# Designing a minibinder for a TrmB family regulator

The target was a TrmB family transcriptional regulator from Methanobrevibacter, or possibly one domain of it. The site spanned several β-strands and the neighbouring helices and loops, with methionine and aromatic side chains bordered by charged ones.

Target sequence: MANITDEKIIESLRLFGLTRYEALAYYNLNSMVEAKAIEISEKSEIPRTKIYSVLRRLDEKGFIETEKGHPHIYRPISPSLIFKEEKNKLINQLNAAEMELTYNHENQIAKTQAPMWLIRGEEKIINKEIEIIKKAQKTINMRIGFLYKNELEPLKNALNNEVRNNIEVNILVSNDLYENNKKLDIEKIFNNEKIRIYKADIPSVKMMIRDGKEMLHIYSKFKEKYIPVKNTSIGMWNQYEDICENYDKRFYKSMEKSKNRKSKMKNNKNSKKLNNLN

Starting sequence of the 93-residue binder: MLRIPGADDEDIEMVEVALERFERRHPGERLPRDFDLDDPDDRRILAMALFDLIVEDIIAAMYQDREGNERLEENLERLENLGILISDRRRRR

Predicted starting complex, target first:
Amino acid sequence: MANITDEKIIESLRLFGLTRYEALAYYNLNSMVEAKAIEISEKSEIPRTKIYSVLRRLDEKGFIETEKGHPHIYRPISPSLIFKEEKNKLINQLNAAEMELTYNHENQIAKTQAPMWLIRGEEKIINKEIEIIKKAQKTINMRIGFLYKNELEPLKNALNNEVRNNIEVNILVSNDLYENNKKLDIEKIFNNEKIRIYKADIPSVKMMIRDGKEMLHIYSKFKEKYIPVKNTSIGMWNQYEDICENYDKRFYKSMEKSKNRKSKMKNNKNSKKLNNLN
Amino acid sequence: MLRIPGADDEDIEMVEVALERFERRHPGERLPRDFDLDDPDDRRILAMALFDLIVEDIIAAMYQDREGNERLEENLERLENLGILISDRRRRR
Repeated sequence: MANITDEKIIESLRLFGLTRYEALAYYNLNSMVEAKAIEISEKSEIPRTKIYSVLRRLDEKGFIETEKGHPHIYRPISPSLIFKEEKNKLINQLNAAEMELTYNHENQIAKTQAPMWLIRGEEKIINKEIEIIKKAQKTINMRIGFLYKNELEPLKNALNNEVRNNIEVNILVSNDLYENNKKLDIEKIFNNEKIRIYKADIPSVKMMIRDGKEMLHIYSKFKEKYIPVKNTSIGMWNQYEDICENYDKRFYKSMEKSKNRKSKMKNNKNSKKLNNLN
Repeated sequence: MLRIPGADDEDIEMVEVALERFERRHPGERLPRDFDLDDPDDRRILAMALFDLIVEDIIAAMYQDREGNERLEENLERLENLGILISDRRRRR
């Protein structure tokens, strides 16, 4: 009877697709230099009528090496090699399962719910923004024409966390951006090399698109330029692929237009500098 | 002829305007005129046609700072009644 530590080792080996008898055989064989089938059967308490099929399956699974003879001699493949390979297989299987379940979950939501959701109130809208950012698998594309009071820090924290997880983040930001009635230094605020920021003359609206599959548009009335009126904020949220793809294309077109203007301005400056040196 | 069972005349007028604007912006694309609001695919098509119209109307009302809040709220309510839009509601009865 295995002790508590032994049983945890056996359970771990079973995660790699071994039966209990196969796990016991491999476990006990690692306490031997090499062994005959009968020796493994006795040490592992596996019936003699089953030991040969257990060892054959272990060999087929790559856990042991069989030296053919009369009798056969069995040797374990190193646990360090086995665990490295089997951990990678398990991780790949888990990642594939996660991708498929996530895809099915999002499709079921689209089938069973009305297509658009209206969200009212600054606090609910900010919470929804953060929720959407946290779900990103590939990209977050944002248009920021204004900010709510005290929105900037939670937004930055969420985006920086996603960038650390290799999510592509692109932001089109208004040339003039304010928080708490103070003009922000856009280059300092979003100064993260992995966040691509482009300035544009855009309306005082907000938009975000996650993975080309989920979109939130945010509107508010303004008492003064850049000061949203309380209780007039509307968020329109949807997961229609056709709508999200259309707006994603428009976003990338606007980003490329801004990028090309920067490139043209930089080249003109360099050309002027070279001419002046002559 | 535009047909949407369960829609009133004002709902039909709003949808007609949306379909006309969508088709002008997307020449060669033709949308159906016979919708079943219990069919999720028909709701998706209506949402697609209505989305840019709704966005434009919201922006115009907010930028013009008119007392368009009542008209905006009426249009949002019409979309809710058609099942195209879901909102946080204060109460259900």

All structures and binding effects here were computed rather than measured, and may be mistaken.

At the start, binder helix 2 lay across the site, setting F51 against target M116, M215, H217, M236, I243 and Y247. A short binder strand and its flanking loops, residues 84 to 88, formed backbone hydrogen bonds with target M116 and L118. Every mutation was made in the binder, and each mutant was built from and compared with the working design, the best one so far.

## The binder strand and the end of helix 2

The A61V+L85K mutant, modelled with the target, appeared to be a much weaker binder. L85 had rested against target M116, W117 and L118, while A61 only grazed target K221. The mutant could not be placed reliably. A charge on that nonpolar patch was a plausible cause, although the two mutations were not separated.

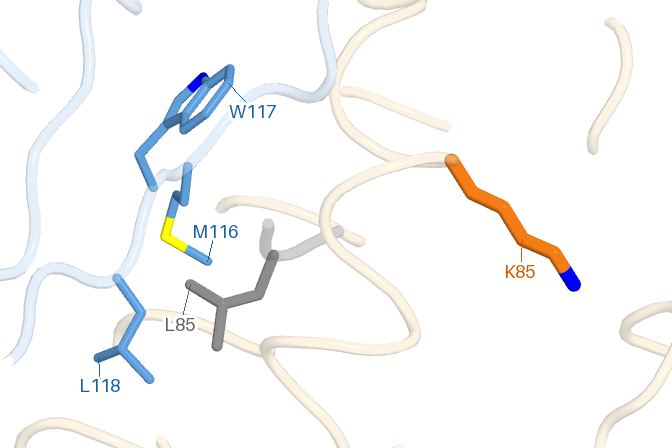
L85K, overlaid on the earlier pose, with the old side chain in gray, the new one in orange, and target M116, W117 and L118 in blue. These views use one predicted model apiece and draw its polar contacts as dashes; the text counts only contacts that most of the models share.

With M62Y+L85T, predicted binding deteriorated. M62 had lain against target Y219, and threonine offered less nonpolar surface than leucine at position 85. Again no dependable pose emerged, so contacts could not show which mutation was responsible.

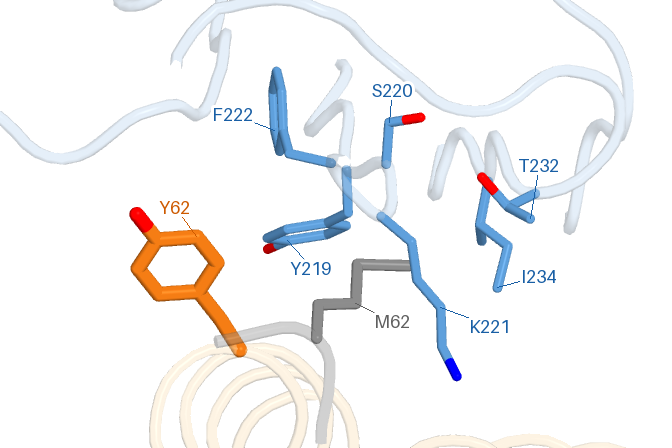
M62Y, overlaid on the earlier pose, near target Y219, S220 and K221.

L85E alone ranked far below the working design in the prediction. Its placement was also uncertain, but this time the loss could be traced to position 85. A carboxylate is costly to remove from water, which probably made it a poor partner for target M116, W117 and L118.

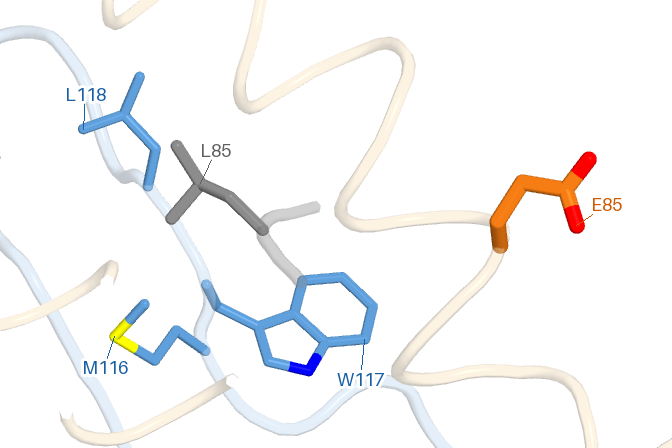
L85E, overlaid on the earlier pose, beside target M116, W117 and L118.

M62Y alone was expected to outperform the working design by a wide margin. Where methionine had touched target Y219, tyrosine lay against target K221 and made a backbone hydrogen bond with it. Binder I59 also reached target M236, and binder Y63 met target Y219 and S220, although binder I58 and L85 lost some packing. The end of helix 2 seemed better seated. M62Y was carried forward, and L85T became the likely culprit in the earlier pair.

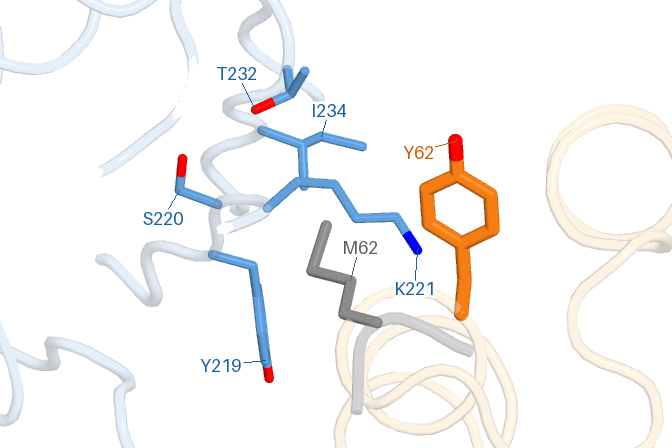
M62Y beside target Y219, S220 and K221.

## The edges of the interface

In a word, the prediction for N69E was worse. N69, in helix 3, had no consistent partner in the working design, and glutamate formed a salt bridge with target K221. However, binder I54 lost target M116 and binder I59 lost target Y219 and M236, while binder I58 regained target Y219. The new charge pair apparently did not repay the lost packing.

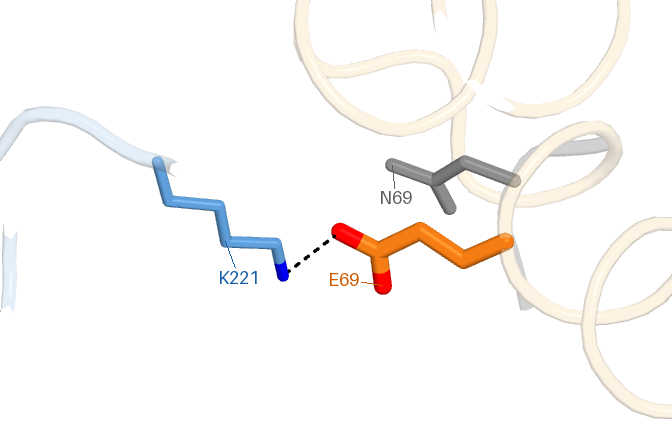
N69E with target K221.

The model indicated that I86V weakened the interface. Valine preserved the backbone hydrogen bonds to target M116 and L118 and still touched target W117, but no longer reached target A114. Being one carbon smaller, it may have covered too little of the target in this pose.

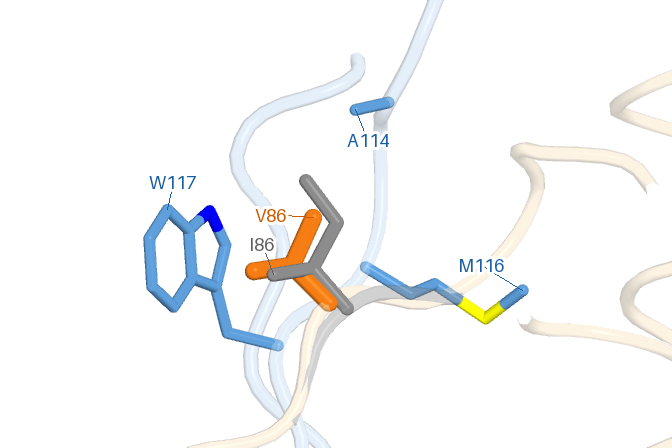
I86V beside target A114, M116 and W117.

Modelled in the complex, Y62E seemed a far weaker binder. The pose shifted, and residue 62 left target K221 for P203 and S204, hydrogen bonding to the latter. Binder I54 and I59 lost the same packing as with N69E, again suggesting that new polar contacts were a poor exchange for hydrophobic ones.

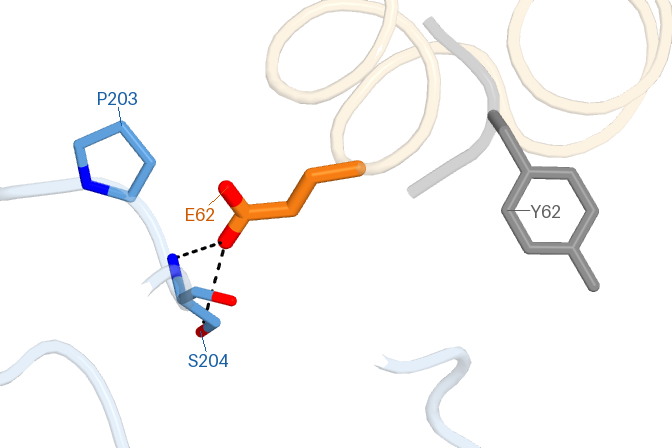
Y62E near target P203 and S204, with the old binder overlaid on the new pose.

## The face of helix 2

With M48F+L79T, predicted binding improved, and both mutations were kept. M48 had touched target I243, whereas the broader phenylalanine covered target D242, I243 and N246. Position 79, in helix 3, went from no lasting contact to brushing target M116. As the pose shifted, binder R44, V55 and I58 gained packing while F51, I54 and I59 lost some. The ring was the more visible contributor, but neither mutation was tested alone.

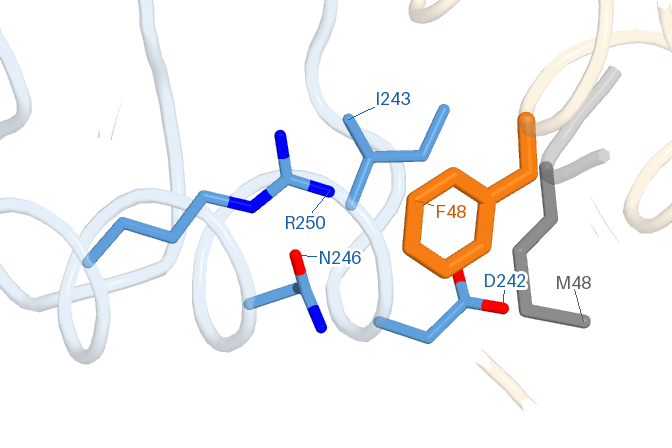
M48F with target D242, I243, N246 and R250.

The prediction placed P40L+I58K far below the working design. P40 had contacted target Q113, and I58 had sat against target H217 and Y219. The mutant had no trustworthy pose. Burying a lysine may have been costly, though replacing the proline could also have mattered.

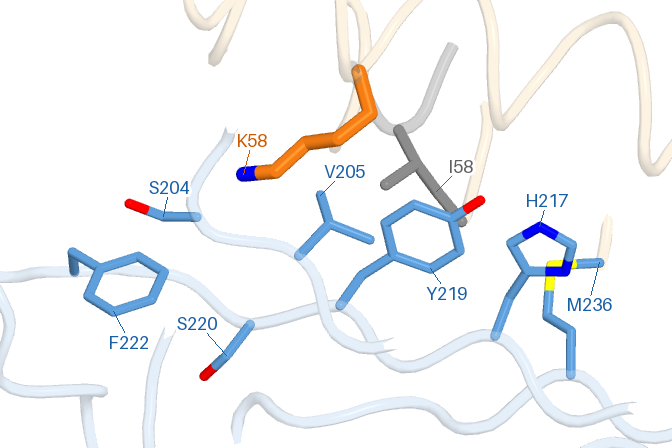
I58K near target V205, H217, Y219 and M236.

## The loops flanking the strand

I86V+D88W was expected to outperform the working design. V86 retained the isoleucine's contacts, now including target P115. At position 88, a salt bridge with target K124 gave way to tryptophan packing against target W117, I119 and W237, with the backbone hydrogen bond to target L118 intact. Since I86V alone had hurt, the large aromatic ring probably supplied the gain, although that earlier test used a different working design. Both mutations were carried forward.

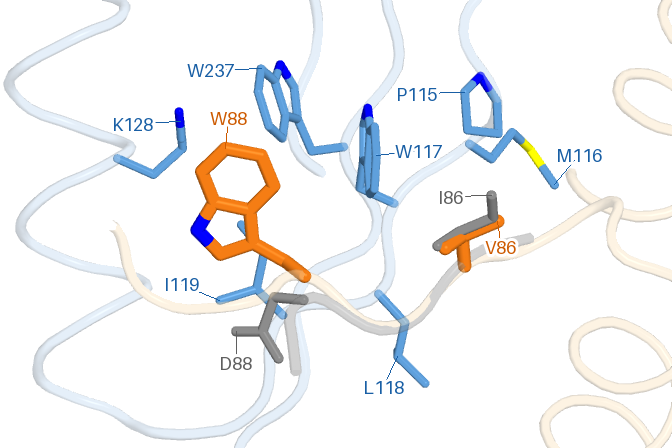
I86V+D88W beside target P115, W117, I119 and W237.

The computed verdict on I84W was, in short, much worse. I84 had made a backbone hydrogen bond with target M116, whereas tryptophan leaned on target P115 in a shifted pose. The salt bridge from binder D52 to target R250 also disappeared, along with packing by binder P40 and I58. Bulk here seemed to push the binder out of alignment.

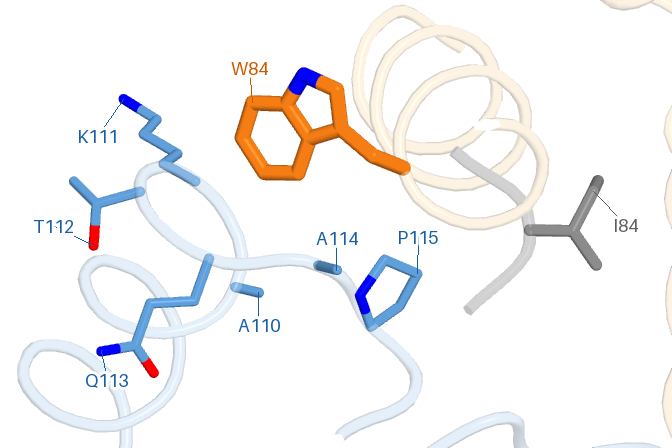
I84W near target Q113, A114 and P115, with the old binder overlaid on the new pose.

## Helices 2 and 3 around target Y219

According to the model, A61D+L76M greatly weakened the interface. A61 had by now settled against target Y219, but aspartate found no stable partner. M76 kept the leucine's contact with target I234 and added Y219. The binder moved, gaining polar contacts through R66 and N69 while its I84 and L85 lost their hold on target M116. As with I84W, disturbed strand pairing may explain the loss, though either mutation could have caused it.

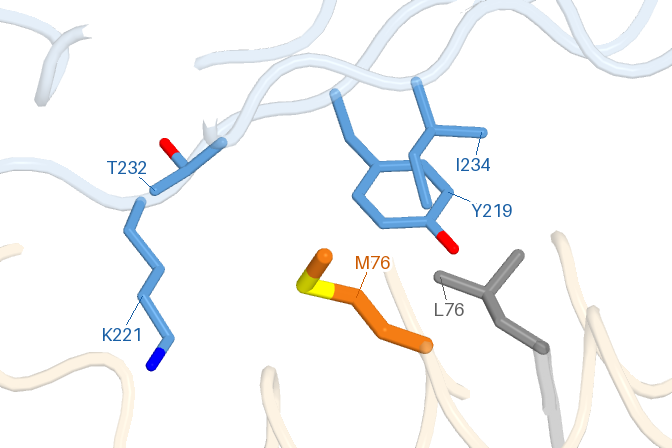
L76M near target Y219 and I234, with the old binder overlaid on the new pose.

The modelled N69D mutant seemed to bind about as well as the working design, and was not adopted. Asparagine had hydrogen bonded to target Y219 in this pose, while aspartate hardly reached it. That bond apparently contributed little.

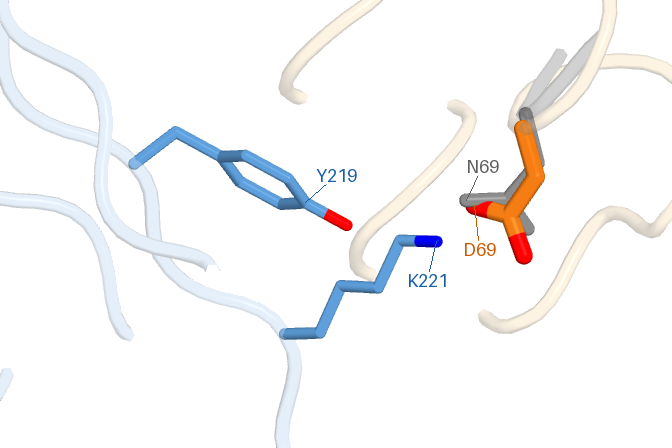
N69D with target Y219 and K221.

With Y62A, predicted binding improved, and the mutation was kept. Tyrosine had by this stage moved from target K221 to P203 and S204. Alanine only skimmed that loop, but binder I58 exchanged target H217 for V205, binder Y63 reached target P203, and binder L85 reached target M236. The ring that helped in the earlier pose may have become an obstacle to its neighbours in this one.

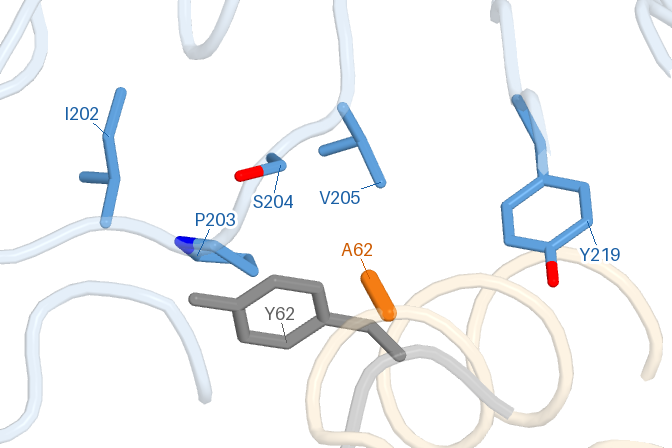
Y62A beside target P203, S204, V205 and Y219.

I58M+W88D came out roughly level with the working design in the prediction. Methionine gave up target V205, kept Y219 and added H217, I234 and M236. Aspartate restored the salt bridge with target K124 but lost the tryptophan's packing and the backbone hydrogen bond to target L118. A gain may have offset a loss, or both effects may have been small. Neither mutation was retained.

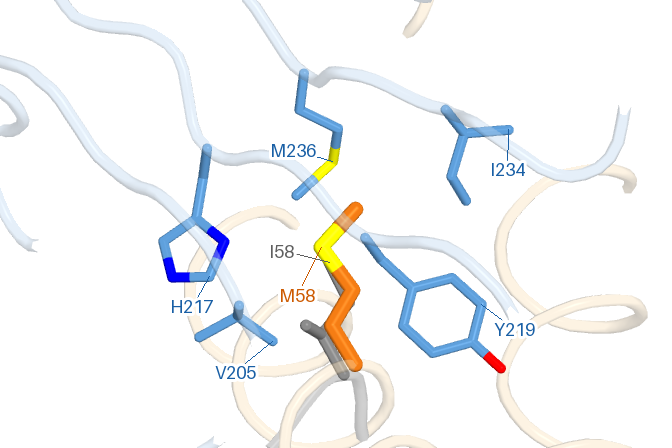
I58M among target V205, H217, Y219, I234 and M236.

Against F48I+L72S, the working design was expected to remain much the better binder. Isoleucine kept target D242 and I243 but missed N246, and serine scarcely touched target Y219, where leucine had packed. The pose shifted, bringing binder A62 closer to the target while binder R44, I58 and L85 lost packing. Shrinking side chains on both helices probably removed support, though their shares were unknown.

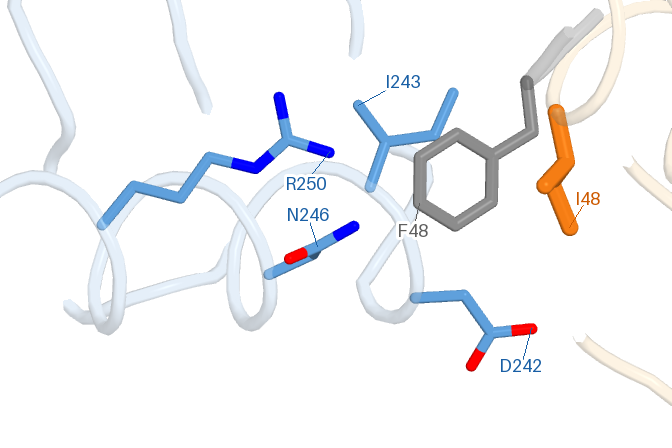
F48I with target D242, I243, N246 and R250.

## The whole interface

The best design carried M48F+M62A+L79T+I86V+D88W relative to the start. It was predicted to bind far better than the starting design, and its interface was modelled with confidence.

Final sequence: MLRIPGADDEDIEMVEVALERFERRHPGERLPRDFDLDDPDDRRILAFALFDLIVEDIIAAAYQDREGNERLEENLERTENLGILVSWRRRRR

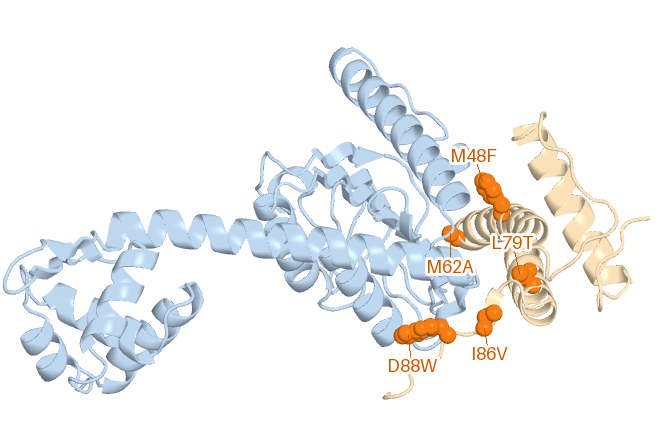
The final complex, with the target in pale blue, the binder in pale orange and side chains differing from the start as orange spheres.

The predictions favored a hydrophobic face on binder helix 2. F51, which was never varied, sat among target M116, M215, M236, I243 and Y247, supported by an aromatic ring at binder position 48 and nonpolar side chains at 58, 61, 72 and 76. Binder R44, D52 and E73, also untested, made salt bridges with target D242, R250 and K221, respectively. The preferred size at binder position 62 seemed to depend on the pose, with alanine suiting the final one.

They also favored backbone pairing of binder residues 84 to 88 with target M116 and L118, with leucine at 85, a branched nonpolar residue at 86 and probably tryptophan at 88. They argued against charged or polar residues at 85, tryptophan at 84 and glutamate at 62 or 69. Paired mutations warned, less directly, against charge at 58 or 61 and smaller side chains at 48 or 72. Above all, the predictions favored preserving hydrophobic packing and strand pairing over adding polar contacts at their expense.